# Mutating a minibinder against ribonuclease VapC

The target was ribonuclease VapC from the Terrabacteria group.

Target sequence: MKELVLDASVILKWFAANEAGAREAARLRDDYEAGSVMVTVPPLLFLELVNVAGRRWKWTEDDLISFAAALGELGFEVAEPRLVNVAAWTAGGLTAYDATYAALAEERDLRLVTDDARILGIAAGVAIPLAV

Starting binder sequence: SMLEEIKEYMEKVKEKKGLDPEDFDKFIKEIEELFEKKGEKNIDWDDLALIAQKYGPAYAIGIFNMYRQWMRAN

The predicted pose of the binder on its target:
């Protein structure tokens, strides 16, 4: 029904319920599981999630493998934006990694839900905040 | 029941991951107390996630997987 692009800043809160914004992220999780929200993401999302869990959260190999399996079962629509559009957003000030989300959302006429202030500031025409 | 399905699932996680038996028993007791306090129909999966995260990633991932399994079946 409603289709969104989500980035790692949102999905991470599904596994860290005591973080700021975790309740708002959980509402999106529930809406996705109920079928009222459809989620489209670039493949890059899964690399970022595993990187955060391994490098920031310091999860062990066994837990990282279990996490990757859980991510593989999410069932998101996976799509890659055109590289020329990623380049345009990168020239606009985003890292190429953040630009990938903005480009995907722009190409598909979708909103990017993010909790990243830099993305919200630079990509305000596409990105919307994780909100109540 | 939701509680018994969670306990069965997490018992498998305990065996597969080799979780510490004392930590596991404490986790189960906390879950049981939550169900007693709120009743199954008022259980918030975020409360379960908070409990699980205190015990570590295997518990957190396990509860996340159980949440999805439960929501698909119910």
């Amino acid at each position: 029904m409603k289709e969104l692009v989500l980035d790692a800043s949102v999905i991470l809160k599904w596994f860290a319920a005591n973080e700021a914004g975790a309740r708002e992220a959980a509402r999106l999780r529930d809406d996705y599981e109920a079928g009222s929200v459809m989620v489209t993401v670039p493949p890059l999302l899964f690399l970022e999630l595993v990187n955060v869990a391994g490098r920031r959260w310091k999860w062990t190999e066994d837990d990282l493998i279990s996490f990757a399996a859980a991510l593989g079962e999410l069932g998101f629509e996976v799509a890659e934006p055109r590289l020329v559009n990623v380049a345009a957003w990168t020239a606009g000030g985003l890292t190429a990694y953040d630009a990938t989300y903005a480009a995907l959302a722009e190409e598909r006429d979708l909103r990017l839900v993010t909790d990243d202030a830099r993305i919200l500031g630079i990509a305000a025409g596409v990105a919307i905040p994780l909100a109540v | 029941s939701m509680l018994e399905e969670i306990k069965e699932y997490m018992e498998k996680v305990k065996e597969k991951k080799g979780l510490d038996p004392e930590d596991f028993d404490k986790f189960i007791k906390e879950i049981e107390e939550l169900f007693e306090k709120k009743g199954e129909k008022n259980i918030d999966w975020d409360d379960l996630a908070l409990i699980a995260q205190k015990y570590g990633p295997a518990y957190a991932i396990g509860i996340f997987n159980m949440y999805r399994q439960w929501m698909r079946a119910n």

All structures and outcomes described here were predicted by a model, and none was tested experimentally.

## P57→E + R68→K

Given P57→E + R68→K, the model expected binding to be greatly diminished relative to the starting design, which remained the current lead. Both positions lay in binder helix 4. P57 had rested against target W59 and D63, while R68 had formed a salt bridge with target E33 and hydrogen bonds to the backbone of E73 and L74.

The mutant could not be placed reliably on the target. Glutamate may have been repelled by target D63, and lysine offers fewer hydrogen-bond donors than arginine, but the two effects could not be separated.

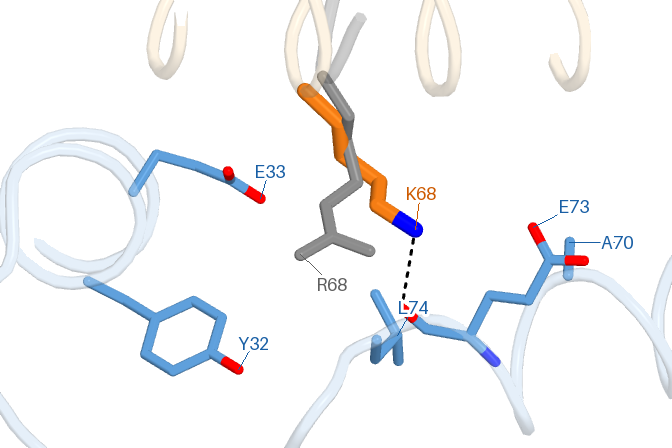
Binder R68→K is shown with the old side chain in gray, the new one in orange, and target Y32, E33, A70, E73 and L74 in blue. Throughout, dashed lines are the polar contacts of just the one model drawn; the text follows the consensus of the predictions, so the two can differ.

## D46→E + F64→I

Carrying D46→E + F64→I, the modelled complex appeared far less stable than that of the current lead, and the pair was dropped. D46, in binder helix 3, had formed a salt bridge with target R29. F64, in helix 4, had nestled against target W14, F15 and L74.

No dependable binding arrangement emerged. Because glutamate preserved the charge, the lost aromatic ring was the more plausible cause, although neither mutation was tested alone.

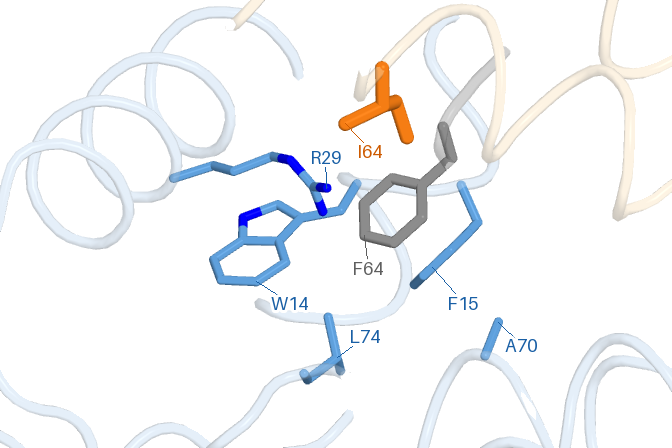
Binder F64→I is shown among target W14, F15, R29, A70 and L74.

## Q53→E + A60→L

Following Q53→E + A60→L, predicted affinity increased over that of the current lead, and both mutations were carried forward. In binder helix 4, A60 had made no persistent contact, whereas the longer leucine reached target F15 and W59. In helix 3, E53 retained glutamine's contact with target A16 and its hydrogen bond to the A17 backbone, but gave up packing against A17 and the bond to the F15 backbone.

Other contacts shifted too. Binder W45 gained a hydrogen bond to the backbone of target W14 and contact with A26, while binder D44 came near the like-charged target D30. Lost were the salt bridge from binder D46 to target R29, the bond from binder K17 to the target D62 backbone, and the contact of binder L50 with target N18. Burying leucine against aromatic rings was a plausible source of the gain, but the credit belonged to the pair.

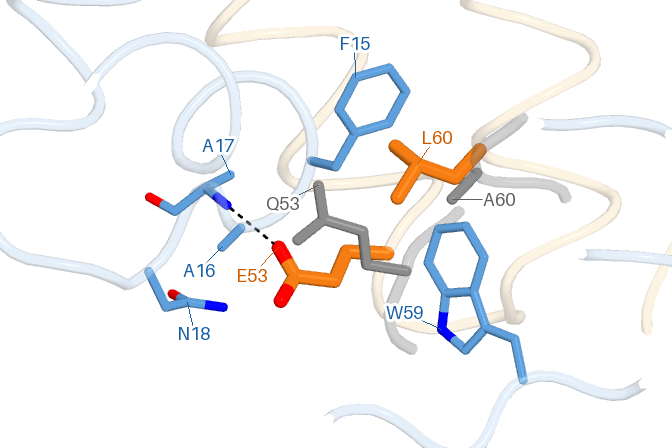
Binder Q53→E + A60→L is shown with target F15, A16, A17, N18 and W59.

## I61→L + R72→E

The mutant I61→L + R72→E gave a large loss of predicted affinity against the current lead and was discarded. In binder helix 4, I61 had fitted against target W59, D63, S66 and F67. Binder R72 had formed a salt bridge with target E33 and hydrogen bonds to Y32 and the L74 backbone.

The model found no convincing placement for the mutant. Glutamate would have faced an acidic partner, and leucine, though the same size as isoleucine, branches differently and may have fitted poorly.

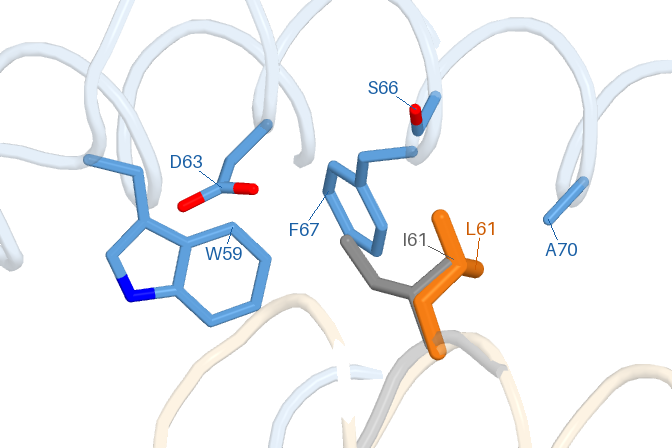
Binder I61→L is overlaid on the earlier design's pose, beside target W59, D63, S66, F67 and A70.

## I61→V + R68→I

Given I61→V + R68→I, the model expected much weaker binding, so the current lead stood. Valine shortened the binder side chain that met target W59 and F67. Isoleucine replaced a long, positive side chain that had lain against the acidic target residues E33 and E73.

With the mutant's position uncertain, its contacts could not be assigned. Looser packing and poorer charge complementarity were both reasonable explanations.

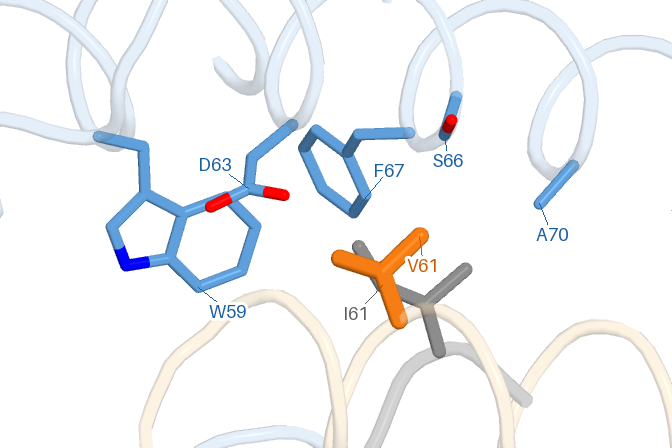
Binder I61→V is shown with target W59, D63, S66, F67 and A70.

## K17→E

With K17→E, the computed complex appeared less stable than that of the current lead, and lysine was retained. From binder helix 1, K17 had formed a salt bridge with target D62 and a hydrogen bond to S66. Glutamate lost both and brought a negative charge close to target D63.

Binder R68 regained its salt bridge with target E33, but this apparently did not offset placing an acid beside an acidic patch.

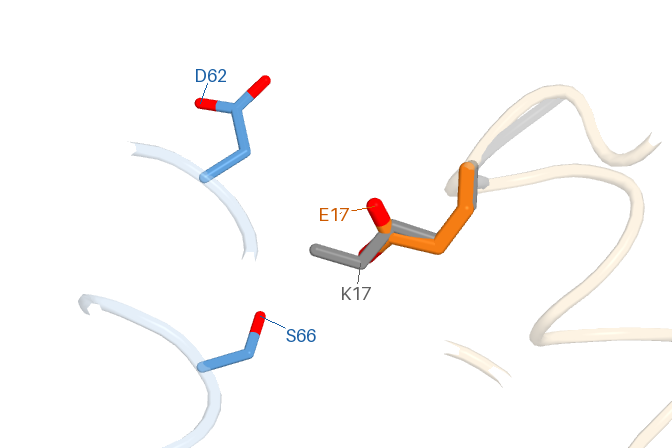
Binder K17→E is shown beside target D62 and S66.

## A58→L + I61→V

After A58→L + I61→V, predicted affinity fell far below that of the current lead, and neither mutation was kept. In binder helix 4, A58 had only grazed target D63, while I61 had been seated against target W59, D63, S66 and F67.

No reliable complex was obtained. Both mutants containing I61→V had now fared badly, which suggested a need for isoleucine, but each carried another mutation. Here, leucine might also have crowded target D63.

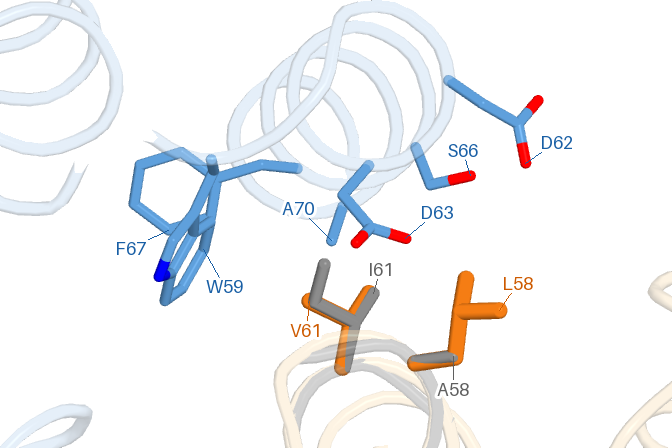
Binder A58→L + I61→V is superimposed on the earlier design's pose, with target W59, D62, D63, S66, F67 and A70.

## M71→R

The mutant M71→R showed a loss of predicted affinity, leaving the current lead in place. M71, in binder helix 4, had leaned against target E33. Arginine did the same without forming a salt bridge; it was binder R68 that gained one with E33.

These contacts did not explain the loss. Possibly another positive charge was unfavorable so near binder R68 and R72.

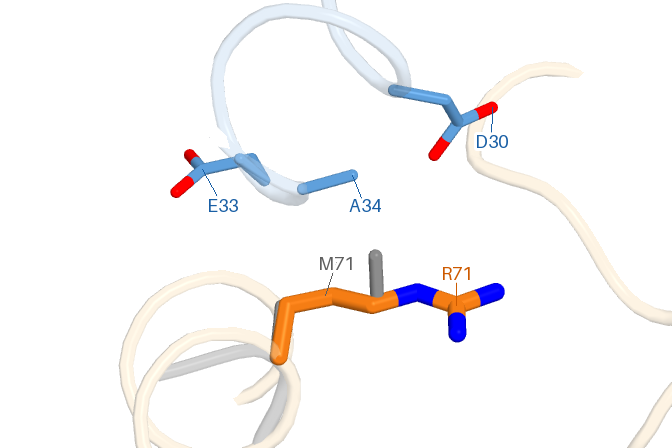
Binder M71→R is shown near target D30, E33 and A34.

## F64→V + R72→K

Given F64→V + R72→K, the model expected sharply diminished binding compared with the current lead, and the pair was set aside. Binder F64 had touched target W14, F15, R29, A70 and L74, a surface that valine was probably too small to cover. Lysine kept the charge of binder R72 but lacked its branched guanidinium group, which suited simultaneous bonding to target Y32, E33 and the L74 backbone.

The mutant's binding geometry was unresolved. As with F64→I, loss of the ring was a likely cause that the accompanying mutation left unproven.

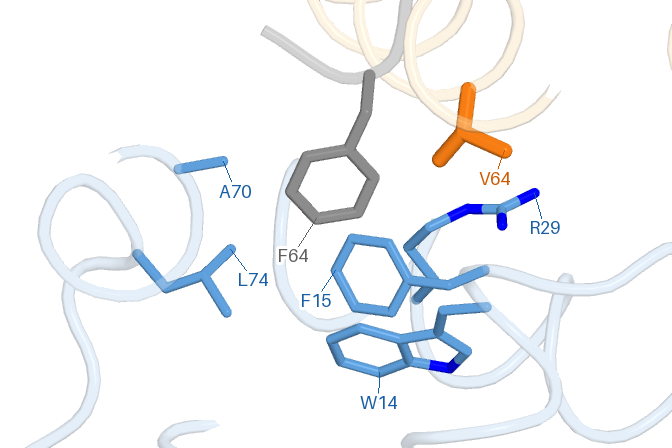
Binder F64→V is shown among target W14, F15, R29, A70 and L74.

## Y67→D

Carrying Y67→D, the predicted complex appeared much less stable than that of the current lead, so tyrosine stayed. In binder helix 4, Y67 had lain against target R29 and hydrogen-bonded to D30. Aspartate exchanged these interactions for a salt bridge with R29.

Binder W45 lost contact with target A26, and binder I61 with target D63, although binder E53 gained packing against target A17 and binder R68 a salt bridge with target E33. The new charge pairs seemed a poor substitute for a broad ring whose hydroxyl could bond to the neighboring acid.

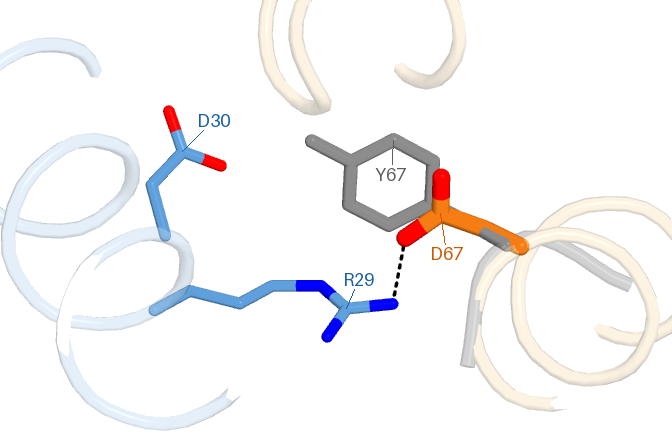
Binder Y67→D is shown with target R29 and D30.

## E53→S

Following E53→S, computed affinity decreased relative to the current lead, and glutamate was kept. Binder E53 had touched A16 and hydrogen-bonded to the backbone of A17, both in a target loop. Serine made no lasting contact, presumably because it was too short to reach the loop from binder helix 3.

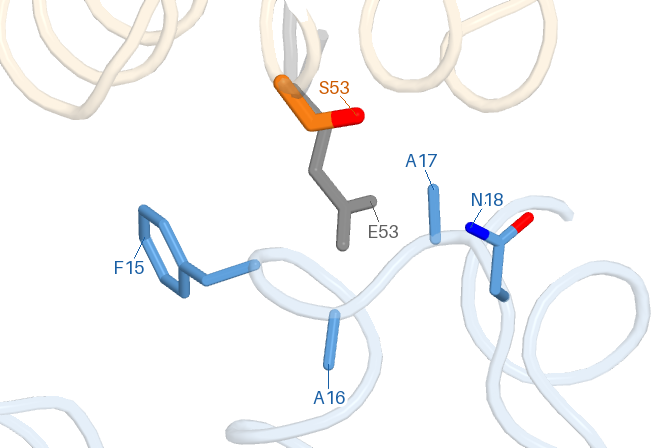
Binder E53→S is shown beside target F15, A16, A17 and N18.

## M66→F

The mutant M66→F gave a gain in predicted affinity and became the current lead. Neither methionine nor phenylalanine at this position in binder helix 4 made a sustained contact with the target, so the interface offered no explanation. The more rigid side chain may have improved packing within the binder itself.

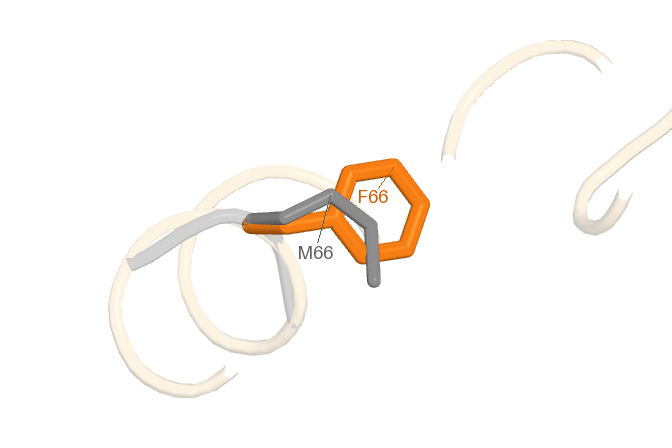
Binder M66→F is shown with no target residue close enough to be drawn.

## Q69→M

Given Q69→M, the model expected weaker binding than for the current lead, and the mutation was not retained. Neither side chain at this site in binder helix 4 engaged the target consistently.

Nearby, binder R68 gained a salt bridge with target E33 and hydrogen bonds to the backbone of E73 and L74, while binder R72 lost its bond to the target L74 backbone. This reshuffling did not clearly account for the decline.

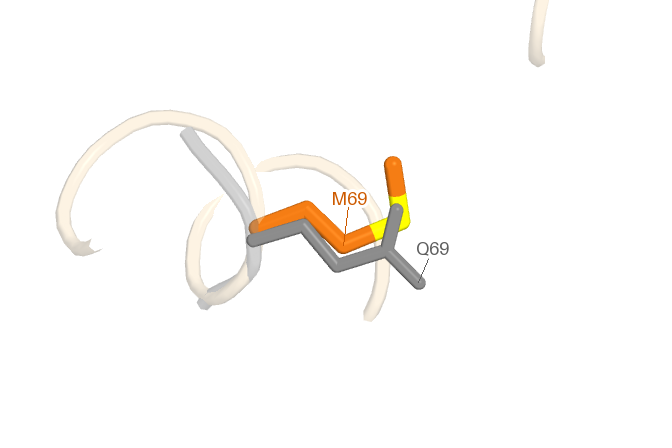
Binder Q69→M is shown without target residues, as none lay near enough.

## E53→W + N65→L

With E53→W + N65→L, the modelled complex appeared far less stable, and the current lead was unchanged. Binder E53 had engaged the target loop at A16 and A17, whereas N65, in binder helix 4, had merely brushed target A70.

The model could not settle on a bound arrangement. Tryptophan may have been too bulky to preserve the hydrogen bond to the loop backbone, though a penalty from leucine could not be excluded.

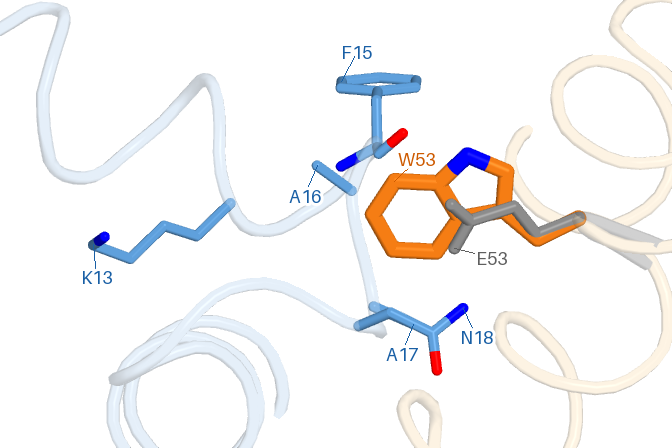
Binder E53→W is laid over the earlier design's pose, with target K13, F15, A16, A17 and N18.

## D46→Y

Following D46→Y, predicted affinity increased greatly over that of the current lead, and the mutation was carried forward. By this stage D46, in binder helix 3, had been forming a salt bridge with target R23. Tyrosine gave up the charge pair but still lay against R23, and it also reached target A17 and A22.

Elsewhere, binder F64 gained contact with target A70, and binder K17 lost its packing against target D62 while keeping the salt bridge. Covering small nonpolar side chains with a ring was probably worth more than the former pairing with target R23, since exposed salt bridges must compete with water.

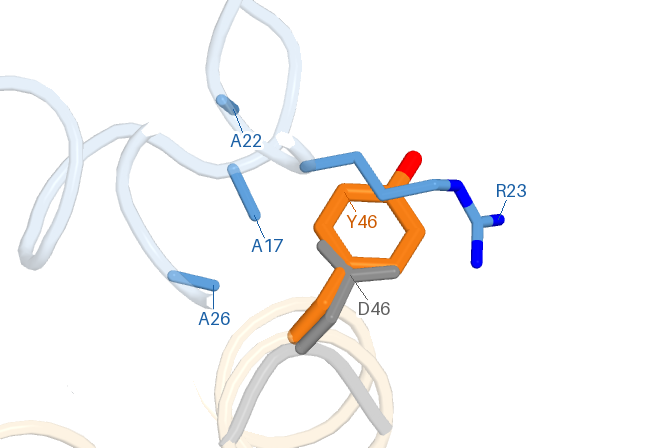
Binder D46→Y is shown with target A17, A22, R23 and A26.

## A58→R

The mutant A58→R roughly matched the current lead in predicted affinity and was not adopted. Like alanine, arginine at this position in binder helix 4 only skimmed target D63. No salt bridge formed despite the opposite charges, consistent with a site at the margin of the interface.

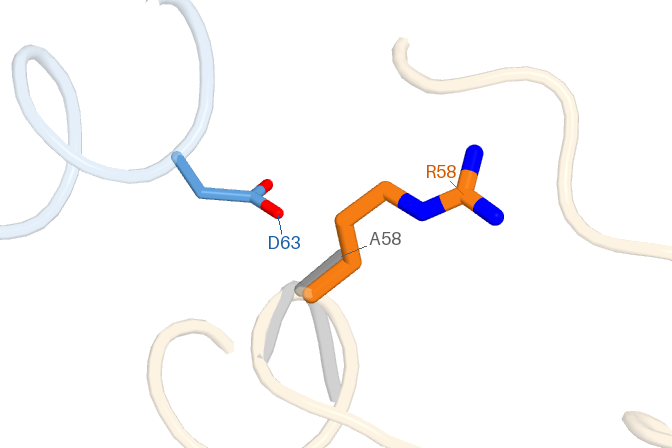
Binder A58→R is shown beside target D63.

## The design carrying D46→Y + Q53→E + A60→L + M66→F

The best design overall combined D46→Y + Q53→E + A60→L + M66→F. Its interface was modelled with confidence, and its predicted binding was far better than that of the starting design.

Final binder sequence: SMLEEIKEYMEKVKEKKGLDPEDFDKFIKEIEELFEKKGEKNIDWYDLALIAEKYGPAYLIGIFNFYRQWMRAN

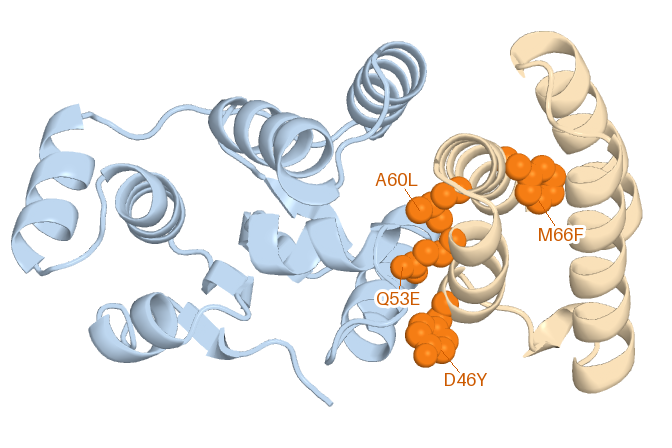
The whole final complex is shown with the target in pale blue, the binder in pale orange, and the side chains that differ from the start as orange spheres.

## What the predictions favored against VapC

The predictions favored a hydrophobic center on binder helix 4: P57 and I61 against target W59 and its neighbors, L60 against target F15 and W59, and the F64 ring against target W14, F15 and L74. Every mutant that replaced binder P57, I61 or F64 fared much worse, although each also carried a second mutation.

Around this center, aromatic side chains were preferred. Binder W45 covered target W14, A26 and R29, binder Y46 covered target A17, A22 and R23, and binder Y67 met target R29 and D30. At both tyrosine positions, the ring did far better than an aspartate that made a salt bridge.

At the edges, the favored design placed positive side chains beside the target's acids, with binder K17 near target D62, and binder R68 and R72 near target E33 and E73. Binder position 53 suited a polar side chain long enough to reach the backbone of target A17. Methionine was preferred to arginine at binder position 71, and F66 and Q69 were each preferred to methionine despite making no steady target contact.

The predictions argued against an acid facing target D62 and D63, against shrinking well-packed side chains, and against judging a mutation by added salt bridges alone.